The target is a thioredoxin family protein from Rhodospirillales. Its site is made mostly of loops, including the one leading into the Cys-X-X-Cys motif, bordered by a short stretch of strand and by helices.

Target sequence: MFESPSCHWCLRWHAEIGPIYPNTPESRCAPLRRVDVDAPRPADLSEVSPIVFTPTFVVVDGGKEIARLVGYAGEDFFWPLLARELVKLPGACPN

Starting minibinder, 92 residues: GKYEDIKRQKAAIERIKKAIKEKGLFEKNPNILSVKFEPNKDDPNSITMTATLRKKDGKPVPFSLQIPSLSESVADQLIDVLPELSEAIQAQ

Here is the predicted structure of the unmutated complex.
């Protein structure tokens, strides 16, 4: 999850989804990693395409960007939209 | 100061709105109902965008993001992202 301290929609995601996410099948195949867009990008994420909007959820496998989910459409749409991106992971993601 | 920050944010908003209109975002994507931009009062270098998208049942849903840079490339990125999101929401 690419985010910023001043990002109100990032804060809303952490309030609504954040407490639930660790207890989900999605988190087991795609553990949450928080990345501050205002800080230097971690070297292992150098091949991820530029981040223009926050929040942006990038699905990474082997250091490569597989997919991304841009923005936050609320609690009801986050899960089905995330599921569409997780299908792109090679191998079995639970569910 | 505060006035220069507001002027810079508003100028960026106007550039983005003009570019989106010029590229025909709404004409090409009828399920994107509206897009609104506001200065982020907590960050002088960012703006907030809220789109209203049409769901499968015809009802509106808000979609929001922050633009943490006043870059001129923002409009091109929105033209890429919003249609894809609109299609994804329609498929739900």
């Amino acid at each position: 999850m690419f985010e910023s301290p001043s990002c109100h929609w990032c804060l809303r995601w952490h309030a609504e989804i954040g407490p639930i996410y660790p207890n989900t099948p999605e988190s087991r195949c795609a553990p949450l990693r928080r990345v501050d867009v205002d800080a230097p990008r971690p070297a292992d994420l150098s091949e991820v395409s530029p981040i223009v909007f926050t929040p942006t959820f990038v699905v990474v496998d082997g250091g490569k960007e597989i997919a991304r989910l841009v923005g936050y459409a609320g609690e009801d749409f986050f899960w089905p939209l995330l599921a569409r991106e997780l299908v792109k992971l090679p191998g079995a993601c639970p569910n | 100061g505060k006035y220069e920050d507001i002027k810079r944010q508003k100028a960026a908003i106007e550039r983005i709105k003009k570019a989106i209109k010029e590229k025909g975002l709404f004409e090409k994507n009828p399920n994107i109902l509206s897009v609104k931009f506001e200065p982020n009062k907590d960050d002088p270098n960012s703006i907030t965008m809220t789109a209203t998208l049409r769901k499968k049942d015809g009802k509106p849903v808000p979609f929001s993001l922050q633009i943490p840079s006043l870059s001129e490339s923002v409009a091109d990125q929105l033209i890429d992202v919003l249609p894809e999101l609109s299609e994804a929401i329609q498929a739900q």

The binder's third strand lies across the site, with backbone hydrogen bonds from Ser64 to target Tyr72 and from Gln66 to target Thr54. Side chains from that strand and the binder's second helix surround target Phe53, while the far end of the helix reaches target Phe77. All structures and effects described here are computed predictions, and real binding may differ. Each step makes a substitution in the binder and is compared with the parent sequence, meaning the best design up to that point.

The first step is L65D, at a third-strand leucine that rests against target Phe53. Predicted affinity decreases sharply. The variant cannot be placed reliably on the target, so its contacts are unknown, but burying a carboxylate beside an aromatic ring would probably be costly.

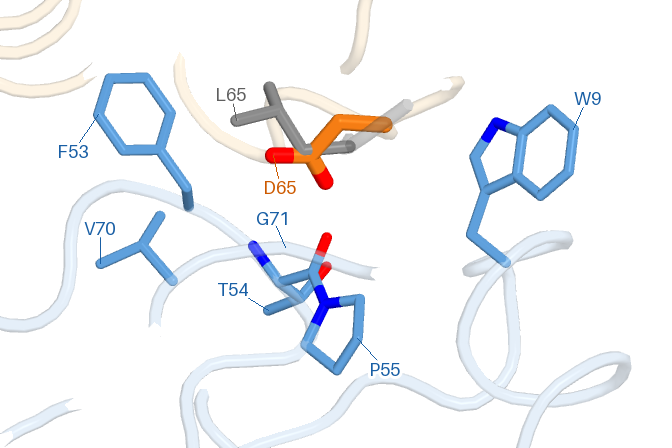
L65D laid onto the earlier design's pose, with the old side chain gray, the new one orange and target residues, including Phe53 and Val70, blue. Dashes in these pictures mark polar contacts in a single prediction; the text goes by what most predictions agree on, which may be fewer bonds.

L65N puts a neutral amide in place of the same leucine next to target Phe53. This is predicted to be harmful, though less so than aspartate, and again no dependable complex emerges. The comparison suggests that losing the hydrophobic side chain carries a penalty, to which a charge adds.

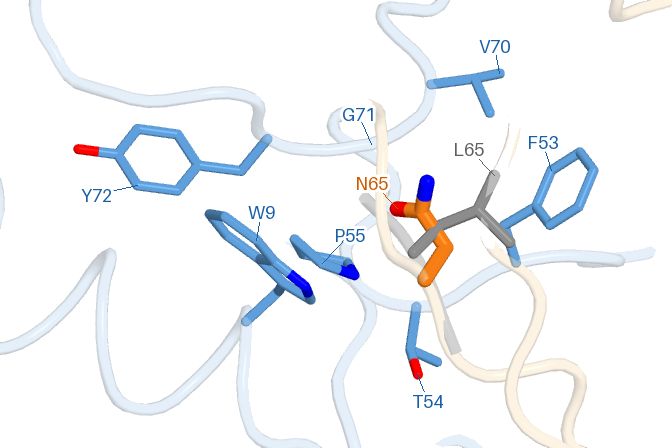
L65N among target residues including Trp9, Phe53, Val70 and Tyr72.

P62L replaces a third-strand proline that only grazes target Ala73. The calculation favors it, and Leu62 enters the parent sequence. The leucine merely brushes target Tyr72 and Ala73, so contacts do not explain the gain. Proline lacks a backbone NH and fits poorly in most strands, so its removal may steady this one.

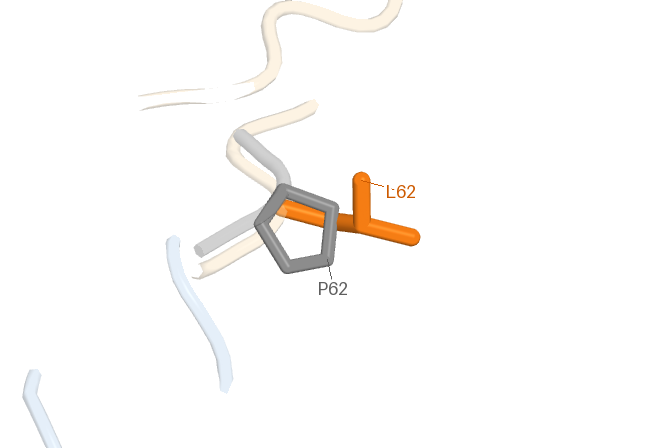
P62L, with no target residue near enough to be drawn.

In the second helix, L78I alters a leucine that leans on target Phe53. Predicted affinity decreases, and the binding arrangement becomes uncertain. Isoleucine branches closer to the backbone and is less comfortable in a helix, a disturbance this parent sequence may be unable to absorb.

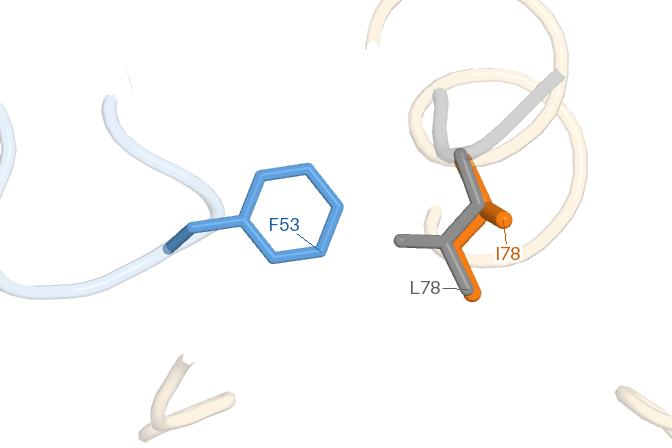
L78I beside target Phe53.

I67L makes the opposite exchange in the third strand, where Ile67 also touches target Phe53. It is predicted to be very harmful. There is no trustworthy complex to inspect, but since size and hydrophobicity are conserved, shape is the likely issue: isoleucine's branching suits a strand and may be needed to fit against the ring.

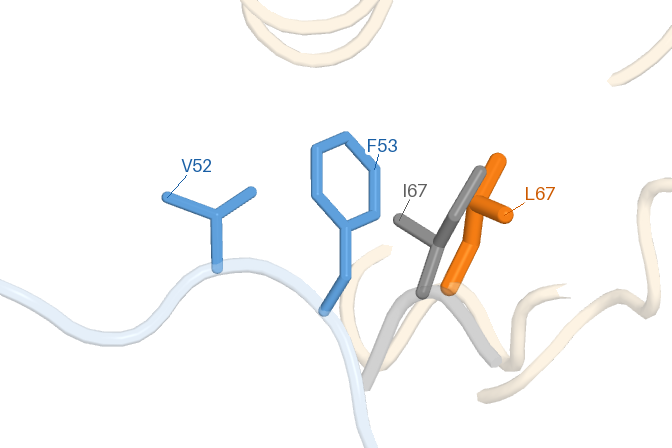
I67L with target Val52 and Phe53.

A88R lengthens a second-helix alanine that has only glancing contact with target Leu81 and Arg84. The calculation strongly disfavors it and gives no reliable placement. A long, positive side chain may be both crowded here and repelled by target Arg84.

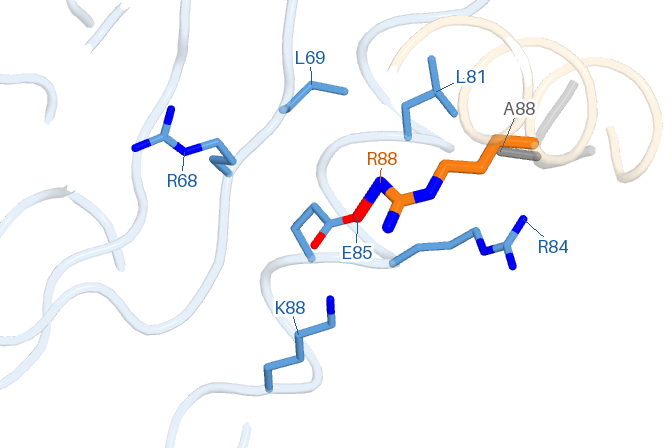
A88R facing target residues including Leu81, Arg84, Glu85 and Lys88.

L65M exchanges the strand leucine on target Phe53 for a flexible, unbranched hydrophobic residue. Predicted affinity decreases, with the binder's position again unresolved. Taken with aspartate and asparagine, this suggests that position 65 depends on leucine's shape as well as its nonpolar character.

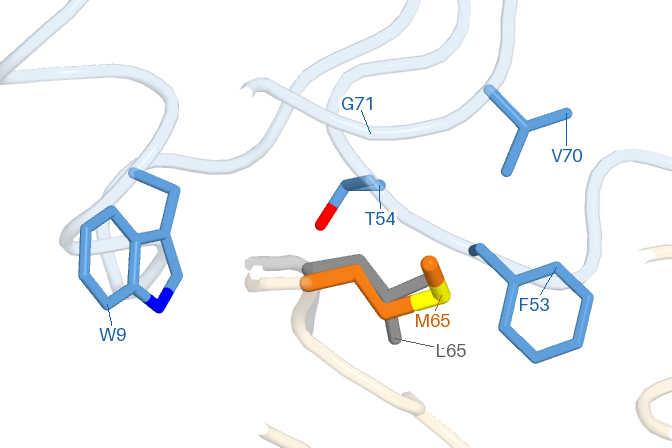
L65M near target Trp9, Phe53, Thr54, Val70 and Gly71.

P68K changes the loop proline just past the third strand, which in the current parent sequence lies against target Phe53. The substitution is predicted to be helpful and is carried forward. Lys68 stretches along target Val37, Val52 and Thr54, forming a salt bridge with target Asp38 and a hydrogen bond to target Ser4. Its backbone pairs with that of target Val52, and binder Gln66 gains a hydrogen bond to target Thr54. Lysine probably suits the spot along its whole length, offering a backbone NH that proline lacks, a nonpolar stem and a positive tip.

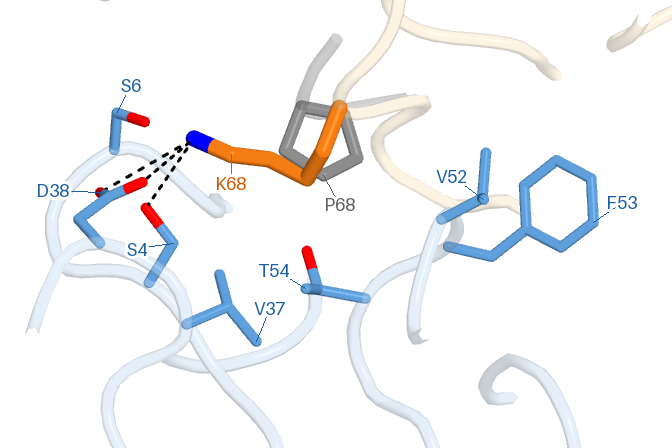
P68K with target residues including Ser4, Val37, Asp38, Val52 and Thr54.

V81W enlarges a second-helix valine that contacts target Phe53 and Val70. The change is disfavored by the calculation. Tryptophan keeps the contact with target Val70 but gives up Phe53, and binder Asp42 loses its hydrogen bond to target His8. The indole seems too large for the space that valine fills.

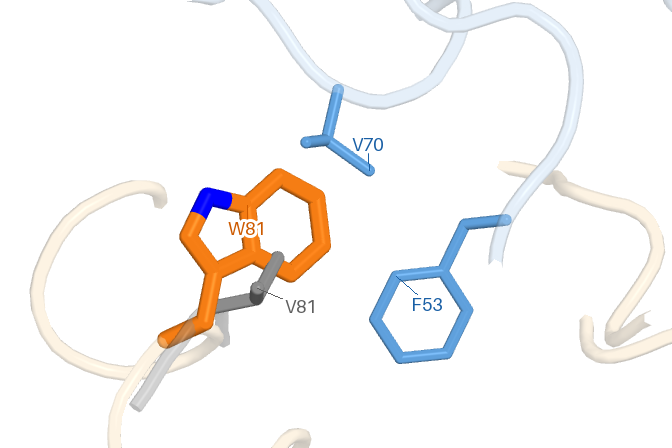
V81W next to target Phe53 and Val70.

Q66S shortens the third-strand glutamine that hydrogen-bonds to target Ser6 and Thr54 and sits against target Cys7. It is predicted to be harmless but brings no gain, so the parent sequence stands. Serine loses the side-chain hydrogen bonds while keeping the contact with target Cys7 and the backbone pairing with target Thr54, which suggests that the lost bonds contribute little.

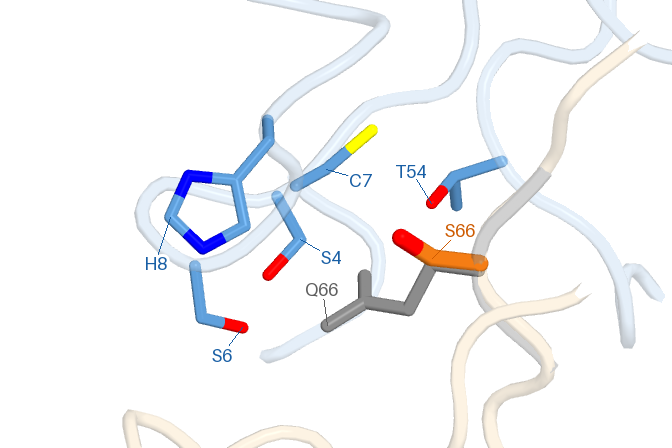
Q66S alongside target Ser4, Ser6, Cys7, His8 and Thr54.

Q66R places a longer, charged residue at the same position by target Ser6, Cys7 and Thr54. Here predicted affinity decreases. Arginine retains the backbone pairing, touches target Ser6 and Cys7, and bonds to the Ser6 backbone. Around it, however, binder Asn40, Asp42 and Lys68 lose their hydrogen bonds to target Ser6, His8 and Ser4, respectively. Its bulk and charge may unsettle this polar corner more than new contacts, such as binder Asp42 with target Ser6, can offset.

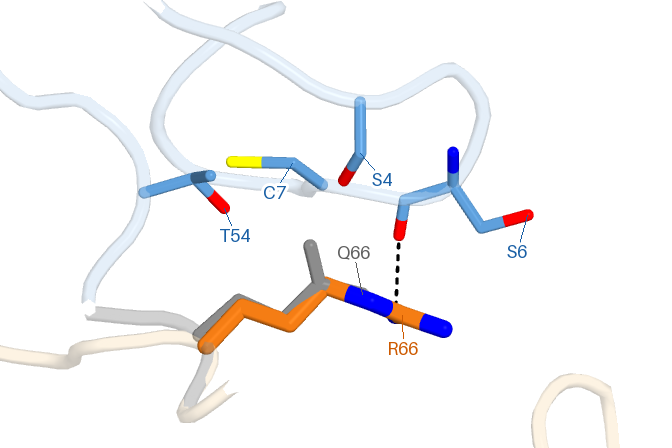
Q66R with target Ser4, Ser6, Cys7 and Thr54.

L85I concerns a second-helix leucine that scarcely reaches target Leu81. Predicted affinity increases, and Ile85 joins the parent sequence. Its own contacts remain faint, now with target Leu69 and Val70. Elsewhere, binder Thr48 settles against target Trp9 and binder Lys68 against target Ser4, while binder Asp42 and Gln66 lose side-chain bonds to target His8 and Thr54. A small adjustment in how the helix sits is possible, but the contacts offer no clear explanation.

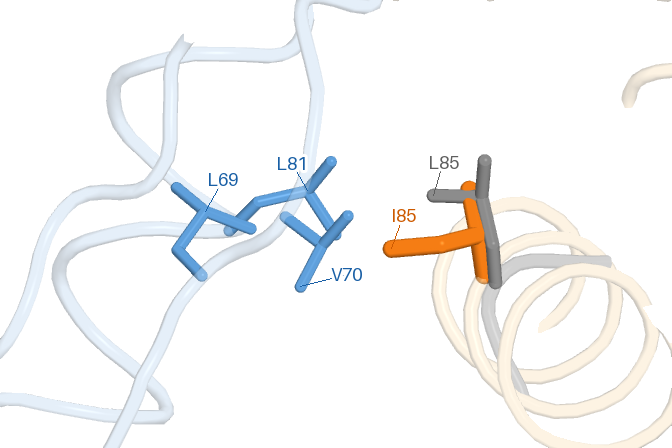
L85I near target Leu69, Val70 and Leu81.

D43M removes a negative charge from a binder loop, where Asp43 lies close to the similarly charged target Asp38. The step is predicted to be harmful. Methionine rests on target Ser6, but binder Gln66 no longer hydrogen-bonds to that serine or to the backbone of target Cys7. Perhaps aspartate helps shape its loop, and that outweighs any relief from repulsion.

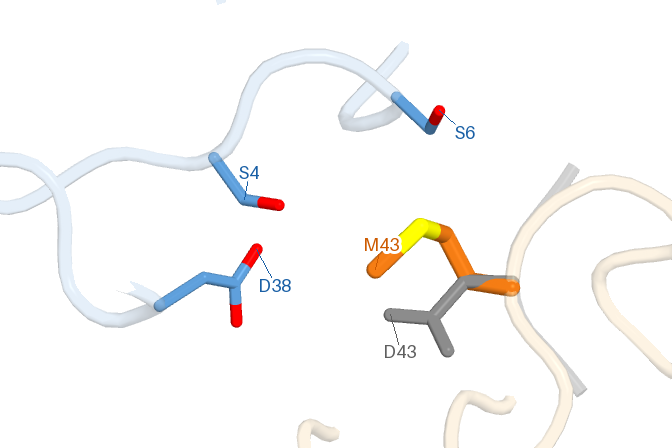
D43M with target Ser4, Ser6 and Asp38.

L78I now recurs in a parent sequence carrying Lys68 and Ile85, with the helix leucine still against target Phe53. Predicted affinity is essentially unchanged, and leucine stays. Isoleucine maintains the contact with the ring, binder Asp42 regains its bond to target His8, and binder Leu65 reaches target Gly71, while binder Lys68 loses its packing against target Ser4. A better anchored interface may tolerate a change that the earlier one could not.

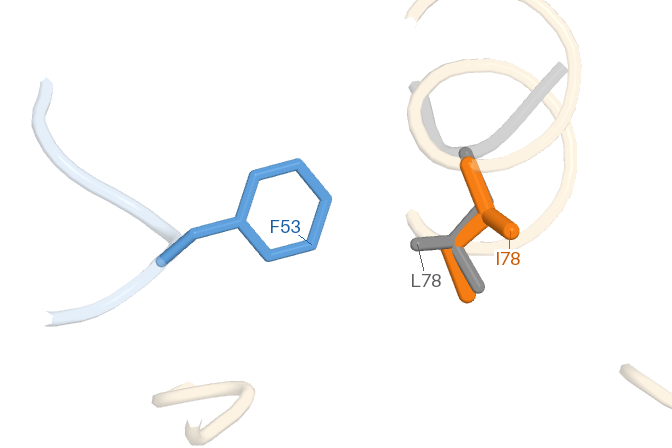
L78I and the neighboring target Phe53.

Q92Y puts an aromatic ring at the binder's C terminus, where glutamine lies over target Phe77 and Pro80. The calculation disfavors it. Tyrosine touches the same target residues, and the shifts elsewhere are small and mixed, so the contacts leave this result unexplained.

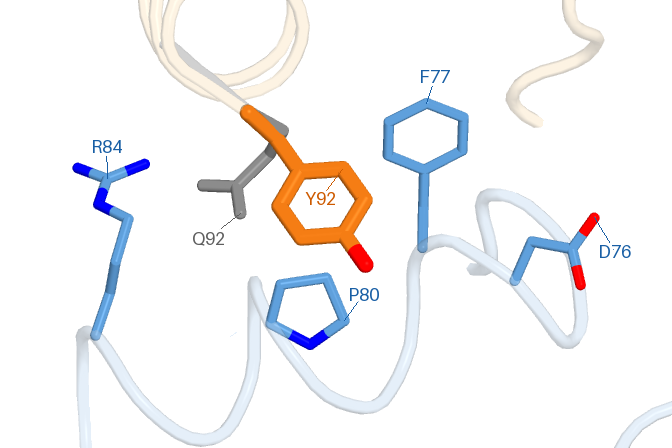
Q92Y beside target Asp76, Phe77, Pro80 and Arg84.

In the second strand, T48W replaces a threonine that meets target Trp9. Predicted affinity decreases. The new tryptophan spreads over target Cys7, His8 and Trp9, but binder Asn40 loses its bond to the backbone of target Ser6, and binder Gln66 switches its hydrogen bonds from target Ser6 and Cys7 to Ser4 and Thr54. The added bulk probably gains surface at the expense of the surrounding fit.

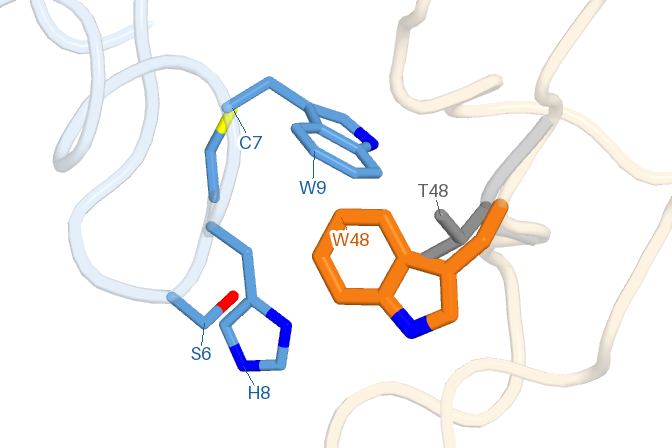
T48W with target Ser6, Cys7, His8 and Trp9.

S64G removes the side chain from a third-strand serine that touches target Trp9 and pairs through its backbone with target Tyr72. This is predicted to be helpful, and the parent sequence takes on Gly64. The backbone pairing survives, binder Thr50 replaces Thr48 against target Trp9, and binder Gln66 trades its bond to the backbone of target Cys7 for bonds to target Thr54 and the Ser6 backbone. Glycine may leave room for the target's indole to lie more comfortably on the binder's sheet.

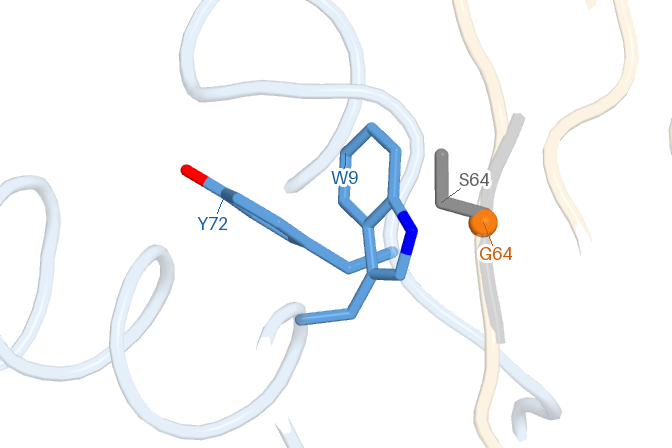
S64G with target Trp9 and Tyr72.

Q66M substitutes a nonpolar side chain of similar length for the glutamine that bonds to target Ser6 and Thr54 and touches Cys7. The calculation finds it harmless but no better, so glutamine remains. Methionine lies against target Ser6 and Cys7 and preserves the backbone pairing, although binder Lys68 loses its bond to target Ser4. As with serine, the amide's hydrogen bonds appear dispensable.

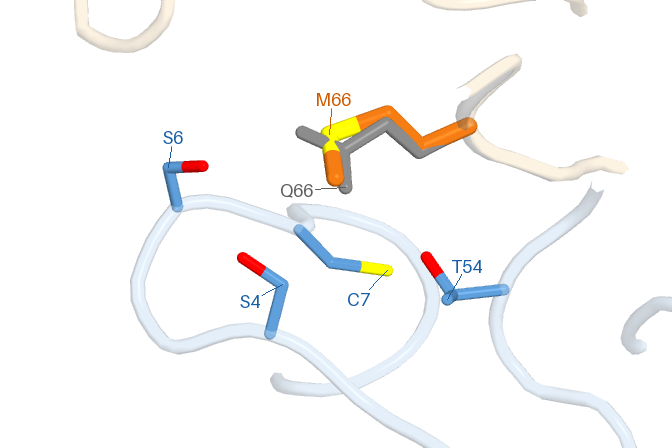
Q66M near target Ser4, Ser6, Cys7 and Thr54.

S34A takes the hydroxyl off a first-strand serine that makes no consistent contact with the target. Predicted affinity stays about the same, and the substitution is not kept. Alanine is likewise out of contact, which presumably accounts for the indifference.

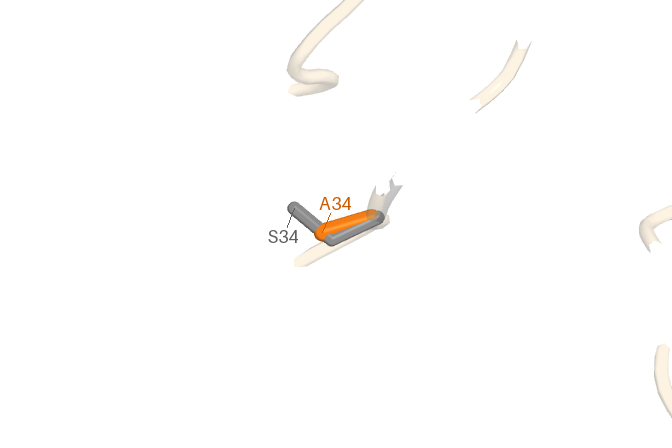
S34A, with no target residue within drawing range.

The best design overall is P62L+S64G+P68K+L85I. The calculation favors it over the start by a wide margin, and its interface is predicted with confidence.

Its sequence: GKYEDIKRQKAAIERIKKAIKEKGLFEKNPNILSVKFEPNKDDPNSITMTATLRKKDGKPVLFGLQIKSLSESVADQLIDVLPEISEAIQAQ

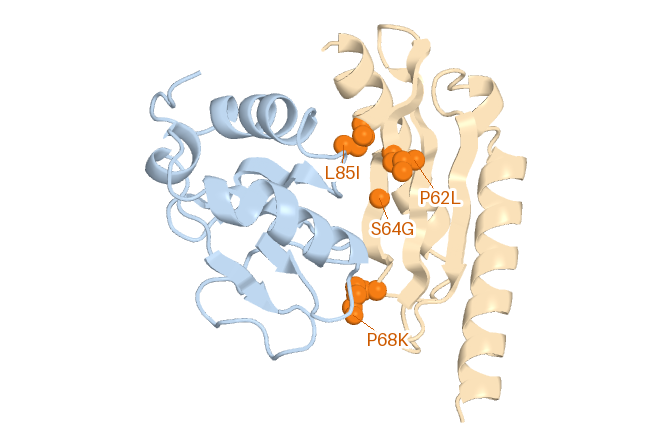
The whole final complex, with the target pale blue, the binder pale orange and the side chains that differ from the start as orange spheres.

Against this target, the predictions favor a binder strand and adjoining loop whose backbone at positions 64, 66 and 68 pairs with target Tyr72, Thr54 and Val52. Along that stretch they prefer leucine to proline at 62, glycine at 64 beside target Trp9, and lysine at 68 to reach target Asp38. Binder position 66 accepts glutamine, serine or methionine, but arginine is disfavored.

The hydrophobic center is target Phe53, enclosed by binder Leu65, Ile67, Leu78 and Val81. Aliphatic side chains of closely matched shape are favored here, with positions 65 and 67 looking especially sensitive and 78 tolerating isoleucine only in the later background. Nearby, isoleucine is preferred to leucine at binder position 85. Binder Phe63 covers target Val70 through Ala73, and binder Lys55, Val61 and Ile89 gather around target Phe77, though no step tests these positions.

The predictions argue against polar residues at binder position 65, arginine at 88 and methionine in place of the loop aspartate at 43. They also disfavor the large aromatic side chains tried at 48, 81 and 92, even where the larger residue touches more of the target.